# Reading the interface of a minibinder, one round at a time

The target is Up-regulated during septation protein 1 domain-containing protein from Coemansia, or possibly one domain of it.

Target sequence: MDVTSYAINTITRSDEQMLAIAQSQLETDTSSDQRQQVLVRLTRYRNYYISEIERQQERIRDINKALARFEQQTDDNRGCAVDRLTRLLEDAQKCLCEARLAKERQEMEIAQWRPSGNSEEDSSK

Starting binder sequence: DDDDEAELAGVNWDNKASVAYRMRQRSRKVIRKARRLARRGRPDEALRVLRRLERLYERVFRRLQ

Backbone model:
Amino acid sequence: MDVTSYAINTITRSDEQMLAIAQSQLETDTSSDQRQQVLVRLTRYRNYYISEIERQQERIRDINKALARFEQQTDDNRGCAVDRLTRLLEDAQKCLCEARLAKERQEMEIAQWRPSGNSEEDSSK
Amino acid sequence: DDDDEAELAGVNWDNKASVAYRMRQRSRKVIRKARRLARRGRPDEALRVLRRLERLYERVFRRLQ
């Protein structure tokens, strides 16, 4: 892991610690409105990353389609275009990976703010 | 450090969810900037902005104790 990535991971741990402190206050204050406001904001971030994932998946599909066309044609001049498309594919896959990690972190934060969860609550209503 | 004081001046310290939201937004901006700097072959500058944010977090956590 390079030094920049290590430092980014340290910041991410601080983000998680700050969230834990805020969640402890919400549990102490018993305010469902404050918890709901945080959940809405975290859900907006998750949805942003879901959109980024979809955007990068579409980009990857388009690049693969273009690569497949060059494979079909067996053109001697295709090498330069294939190299360019391959570099674009690598960039799109990197962006997709980063967006997926960001989404997973948001989902983990959302789960931390939902202490009981709707899936396990069986009280009458 | 003067920049750190300005960034903290409008913070509602009684609402830790608001503090968490503000710090999250700053982290996204700083990480994006650091990634741009690293791509341009300037990793020392990328580390400087990340270390500055780490120090800001230390002050935030100290204030919230």

The site lies on target helices, along a stretch from Val3 to Gln25 and across to Arg41, Tyr45, Tyr49 and Glu109. The 65-residue binder meets it with an opening loop and two helices. All structures and outcomes here are computed predictions, and real binding may differ.

Each round mutates the baseline, meaning the best binder so far. Mutated residues always belong to the binder.

## The binder's helices and the target's N-terminal stretch

Round 1. What happens with isoleucine in place of Ala46, in helix 2?

Result: The design ranks lower. Ala46 only grazes target Thr4, and the mutant cannot be placed reliably on the target. A branched side chain may fit poorly here, though so faint a contact explains little.

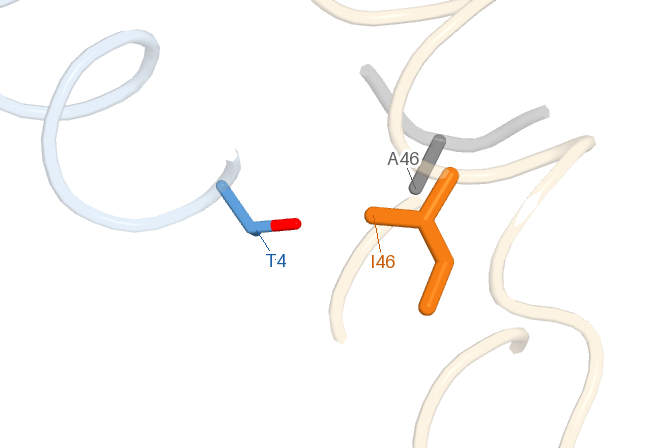
Isoleucine in place of Ala46 near target Thr4, with the old side chain gray, the new one orange and the target blue. Throughout, dashed lines are the polar contacts of just the one model drawn; only those that persist from model to model count as bonds in the text.

Round 2. What about asparagine in place of Met23 in helix 1, with glutamate in place of Leu53 in helix 2?

Result: Binding is less likely, by the model. Met23 brushes target Asp15, while Leu53 rests against target Ile11. The mutant's position is uncertain. A charge beside that hydrophobic isoleucine could be costly, but either mutation may be responsible.

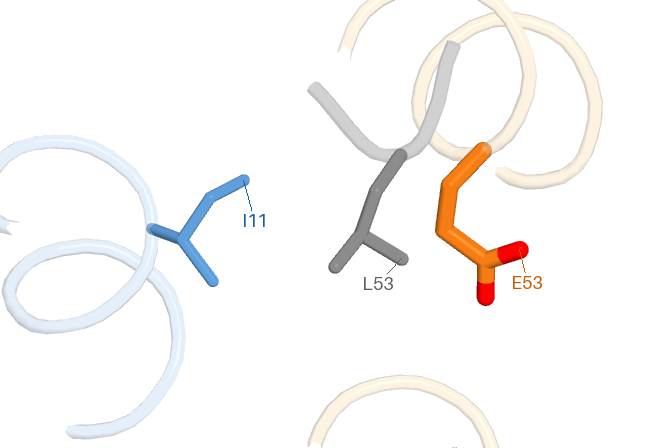
Glutamate in place of Leu53, overlaid on the baseline pose beside target Ile11.

Round 3. How does tyrosine fare in place of Leu50, in helix 2?

Result: It ranks worse. Leu50 nestles against target Ala7 and Ile8, and no dependable complex emerges with tyrosine. This nonpolar patch probably suits a compact aliphatic side chain better than a long ring with a hydroxyl.

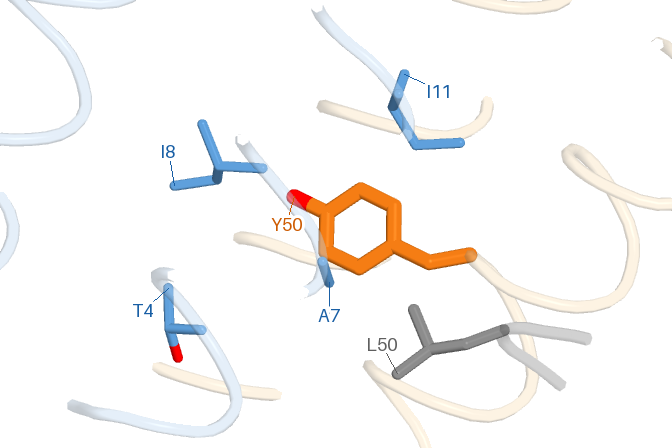
Tyrosine in place of Leu50, with target Thr4, Ala7, Ile8 and Ile11.

Round 4. What if helix 1 takes threonine in place of Lys16 and tryptophan in place of Arg28, and helix 2 takes phenylalanine in place of Tyr57?

Result: Predicted affinity is lower. In the baseline, Lys16 lies against target Ile21, Ala22 and Gln25, Arg28 hydrogen-bonds to target Tyr49, and Tyr57 to target Asp15. Phenylalanine keeps the ring but lacks the hydroxyl for that bond. With the mutant's placement unresolved, the cause stays open.

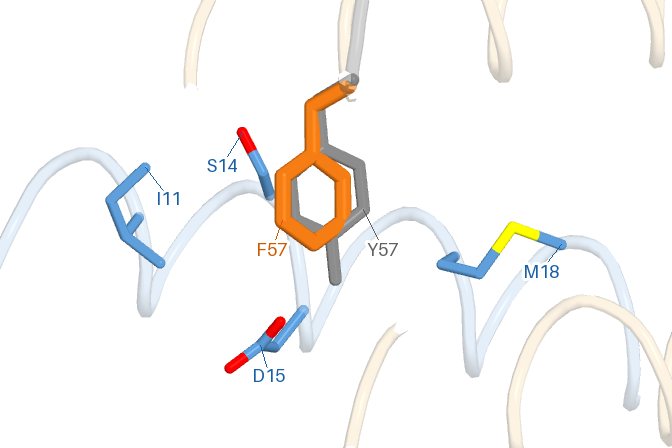
Phenylalanine in place of Tyr57, overlaid on the baseline pose with target Ile11, Ser14, Asp15 and Met18.

Round 5. And if phenylalanine in place of Tyr57 comes with arginine in place of Pro43 and alanine in place of Leu47, all in helix 2?

Result: This design is inferior by the score. Pro43 skims target Thr4, and Leu47 covers target Val3, which alanine may be too short to reach. No trustworthy arrangement is predicted. Both designs with Phe57 lose, but neither isolates it.

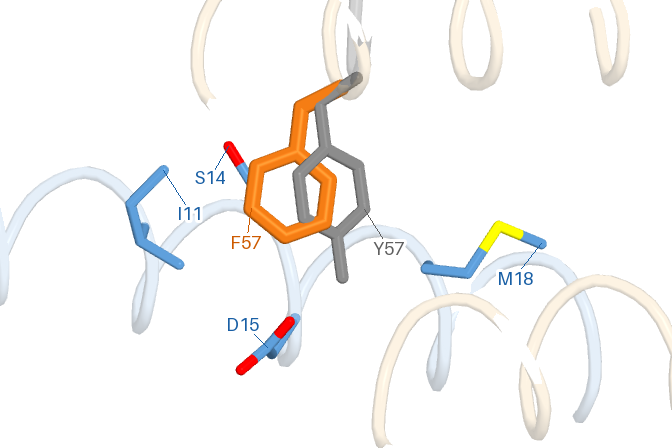
Phenylalanine in place of Tyr57, with this variant set onto the baseline pose near target Ser14, Asp15 and Met18.

Round 6. What follows from phenylalanine in place of Val19 in helix 1 and tyrosine in place of Glu54 in helix 2?

Result: The pair ranks lower, leaving the starting design as the baseline. Val19 meets target Met18, and Glu54 lies along target Thr10 and Ile11. The rings might crowd these contacts, but the predicted complex is too uncertain to tell.

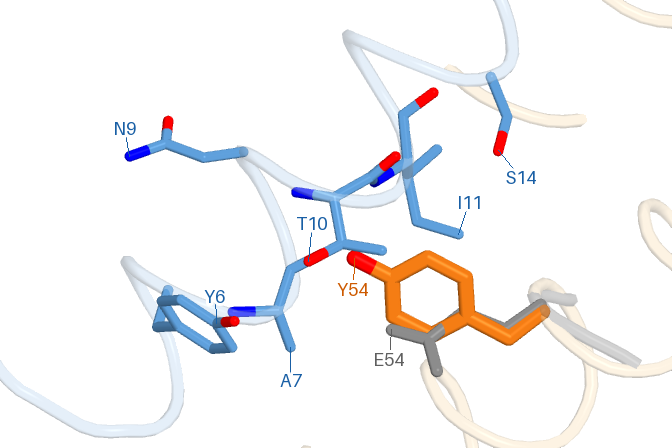
Tyrosine in place of Glu54, overlaid on the baseline pose near target Thr10, Ile11 and their neighbors.

## Helix 1 and the loop before it

Round 7. What comes of glycine in place of Ser18 and alanine in place of Arg22 in helix 1, plus isoleucine in place of Val49 in helix 2?

Result: The design ranks far higher, and all three mutations enter the baseline. None of the old residues holds a steady target contact. Now Ala22 sits against target Arg41, Gly18 lightly touches target Val38 and Arg41, and position 49 still has no lasting partner.

The loop's contacts change too: binder Asn12 gains a hydrogen bond to target Gln37, and binder Asn15 to target Gln25 and the backbone of Gln34. Binder Asp14 loses its backbone bond to target Gln25, and binder Lys16 loses some packing. Removing Arg22 plausibly relieves crowding and repulsion near target Arg41, although no mutation is tested alone.

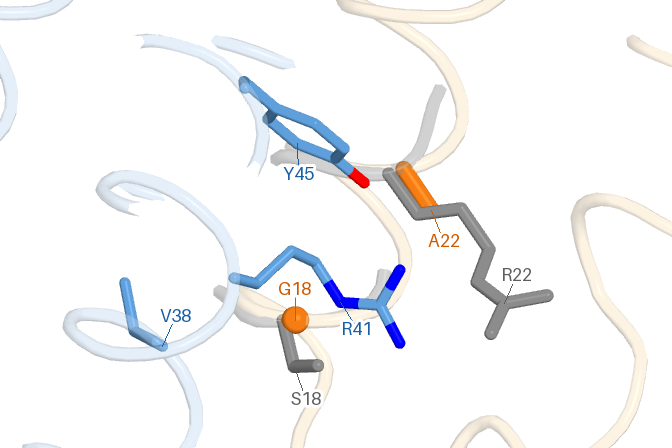
Alanine in place of Arg22 and glycine in place of Ser18, with the old binder laid onto the new pose near target Val38, Arg41 and Tyr45.

Round 8. How about glycine in place of loop residue Asn15, glutamine in place of Arg24 in helix 1, and phenylalanine in place of Leu64 in helix 2?

Result: Predicted affinity is far lower. Asn15 hydrogen-bonds to target Gln25, Gln34 and Gln37, Arg24 forms salt bridges with target Asp15 and Glu109, and Leu64 contacts target Met18. The mutant finds no convincing placement. Glycine has no side chain to offer and glutamine no charge, so lost polar anchors are a reasonable guess.

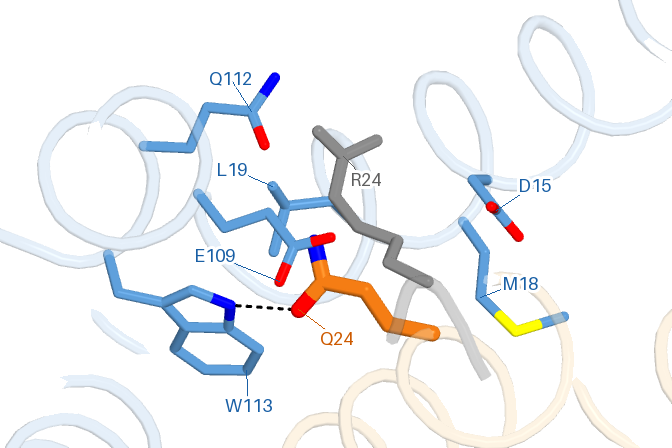
Glutamine in place of Arg24, among target Asp15, Met18, Leu19, Glu109, Gln112 and Trp113.

Round 9. What does alanine do in place of Arg39, late in helix 1?

Result: The design ranks far worse. Arg39 forms a salt bridge with target Asp91, despite lying near the positive target Lys94, whereas alanine keeps no steady contact. Elsewhere, binder Tyr21 and Tyr57 gain packing, but hydrogen bonds vanish from binder Asn15 to target Gln25 and from binder Arg24 to the backbone of target Asp15. The cost may reflect those distant changes as well as the lost bridge.

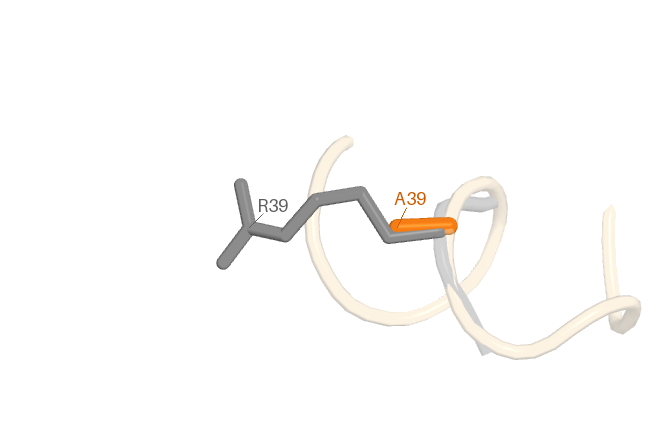
Alanine in place of Arg39, with the old binder laid onto the new pose and no target residue near enough to draw.

Round 10. Where do we land with tyrosine in place of Val11 in the loop, lysine in place of Arg28 in helix 1, and aspartate in place of Phe61 in helix 2?

Result: By the model, this binder is far less likely to bind. Val11 only brushes target Arg41, Arg28 now bonds to target Gln106 and Glu109, and Phe61 covers target Ser14, Gln17 and Met18. The new contacts cannot be read reliably. Trading that ring for a small acid looks unfavorable, though the other mutations may contribute.

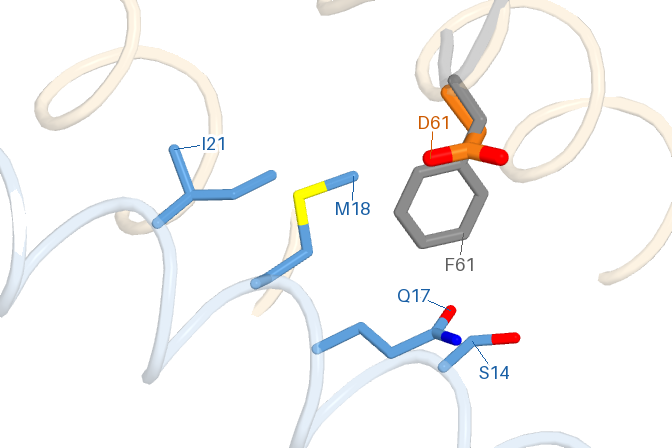
Aspartate in place of Phe61, overlaid on the baseline pose with target Ser14, Gln17, Met18 and Ile21.

## The target helix from Arg41 to Tyr49

Round 11. What happens with phenylalanine in place of the binder's Gln25, in helix 1?

Result: It ranks better and joins the baseline. The glutamine lies against target Tyr45 and Tyr49; phenylalanine keeps both and reaches Tyr48 as well. An aromatic ring likely suits this tyrosine cluster, enough to outweigh binder Val60 losing contact with target Met18.

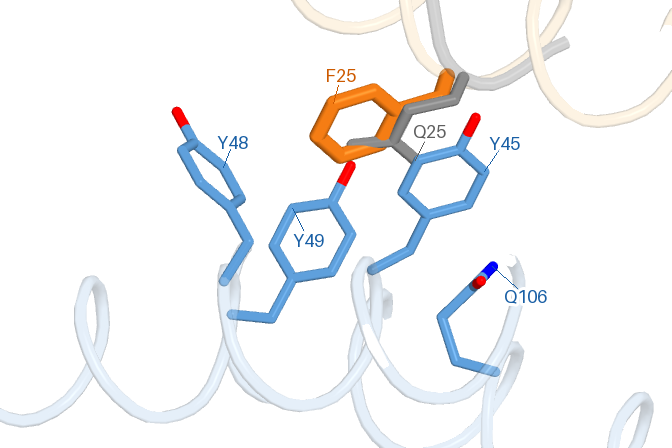
Phenylalanine in place of binder Gln25, with target Tyr45, Tyr48, Tyr49 and Gln106.

Round 12. What about aspartate in place of Gly10 in the loop and glutamate in place of Gly18 in helix 1?

Result: Predicted affinity is higher, and both are carried forward. The glycines offer the target little or no contact. Asp10 now forms salt bridges with target Arg41 and Arg44, and Glu18 leans on and pairs with the same Arg41. Binder Arg32 also gains contact with target Glu98. Complementary charge is the likely benefit, though each acid's share is unknown.

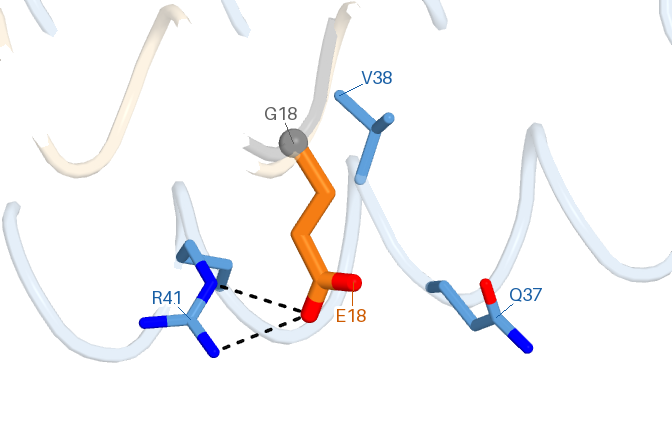
Glutamate in place of Gly18, with target Gln37, Val38 and Arg41.

Round 13. How does the design respond to leucine in place of Glu7 in the loop and glutamine in place of Arg39 in helix 1?

Result: It ranks about the same, so the baseline stays. Glu7 pairs with target Arg41 and Arg44 and hydrogen-bonds to target Tyr45, while neither new residue holds a steady contact. Binder Ser27 and Tyr57 gain hydrogen bonds to target Asp15 as binder Met23 and Arg24 lose some contacts.

Binder Asp10 and Glu18 may cover for the missing acid. Unlike in round 9, Arg39 here has no salt bridge to lose and simply sits near the like charge of target Lys94, which may make it easier to replace.

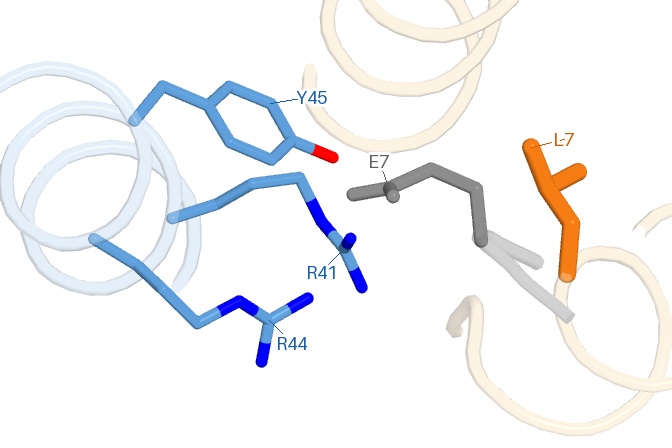
Leucine in place of Glu7, with target Arg41, Arg44 and Tyr45.

## Around the starts of the binder's helices

Round 14. What does methionine do in place of Pro43, at the start of helix 2?

Result: The design is far inferior by the score. Proline lightly touches target Thr4, but methionine meets target Gln34 and Trp113, with the binder docked differently. Proline may help set the start of its helix, or methionine may favor a competing arrangement.

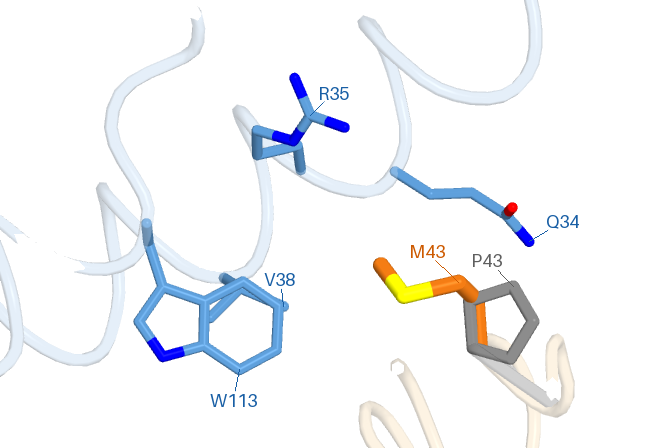
Methionine in place of Pro43, with the old binder laid onto the new pose near target Gln34, Arg35, Val38 and Trp113.

Round 15. What if we put glutamine in place of Asn12 in the loop, aspartate in place of Ala17 in helix 1, and glutamine in place of Glu54 in helix 2?

Result: The combination ranks far lower. Asn12 bonds to target Gln37, Glu54 lies along target Thr10 and Ile11, and Ala17 tucks against target Ala22, Gln25 and Trp113. No reliable complex is predicted. An acid may fit poorly in Ala17's niche, but it cannot be singled out.

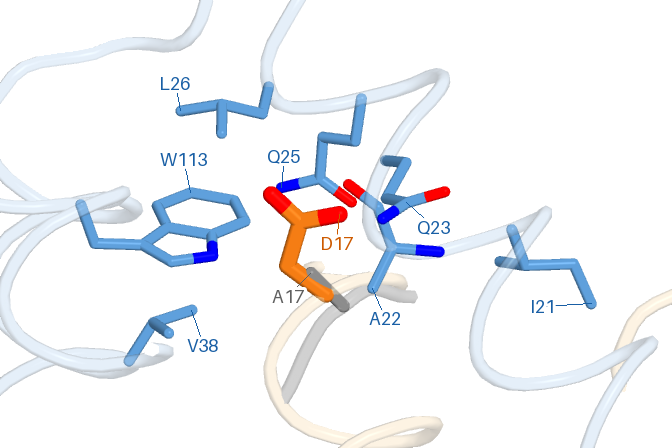
Aspartate in place of Ala17, overlaid on the baseline pose near target Ala22, Gln25, Trp113 and their neighbors.

Round 16. What about glutamate in place of Ala17, leucine in place of Ala22 and aspartate in place of Phe25, all in the binder's helix 1?

Result: Binding is far less likely, by the model. Ala17 occupies the niche just described, binder Ala22 grazes target Arg41 and Tyr45, and Phe25 rests on the target's tyrosines. The mutant's placement is unclear. Added bulk at the small positions and loss of the ring could each matter.

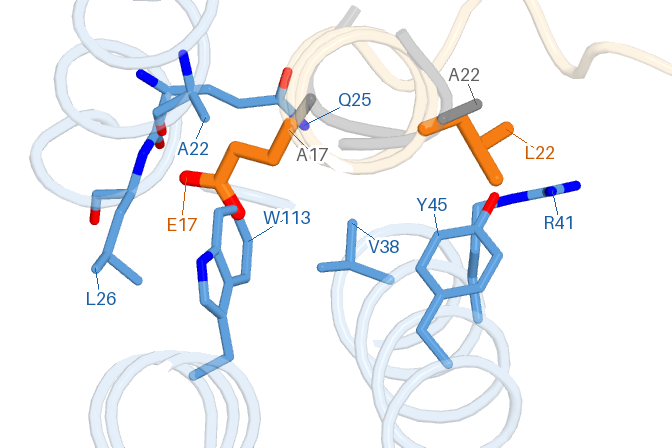
Glutamate in place of Ala17 and leucine in place of binder Ala22, overlaid on the baseline pose near target Gln25, Arg41, Tyr45 and Trp113.

## What this target wants from a binder

The best design comes from round 12 and carries Asp10, Glu18, Ala22, Phe25 and Ile49. It ranks far higher than the start, and its interface is predicted with confidence.

Its sequence: DDDDEAELADVNWDNKAEVAYAMRFRSRKVIRKARRLARRGRPDEALRILRRLERLYERVFRRLQ

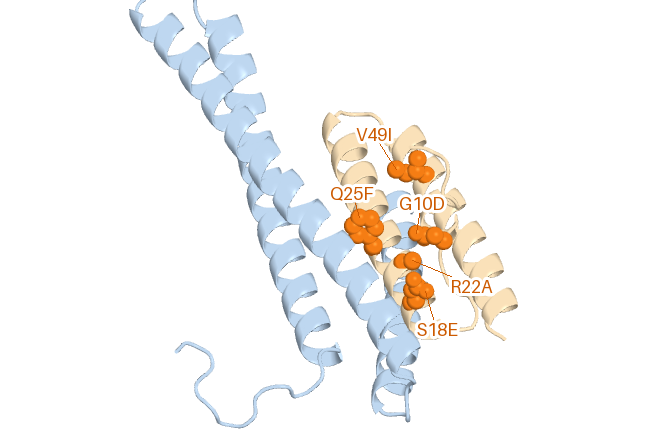
The final complex, with the target pale blue, the binder pale orange and side chains that differ from the start as orange spheres.

The predictions favor a hydrophobic face on helix 2, where binder Leu47, Leu50, Leu53, Tyr57, Phe61 and Leu64 follow the target from Val3 to Met18. They also favor an aromatic ring at binder position 25 against the target's tyrosines, and acids at 10 and 18, tested together, facing target Arg41 and Arg44. The best design keeps its polar anchors: binder Asn12 and Asn15 for the target's glutamines, and binder Arg24 for target Asp15 and Glu109.

Small side chains appear preferable at binder positions 17, 22 and 46, as does proline at 43. Single mutations argue against isoleucine at 46, tyrosine at 50, alanine at 39 and methionine at 43. More tentatively, the combined mutations suggest avoiding acids at binder positions 17, 25, 53 and 61, and positive charge beside target Arg41.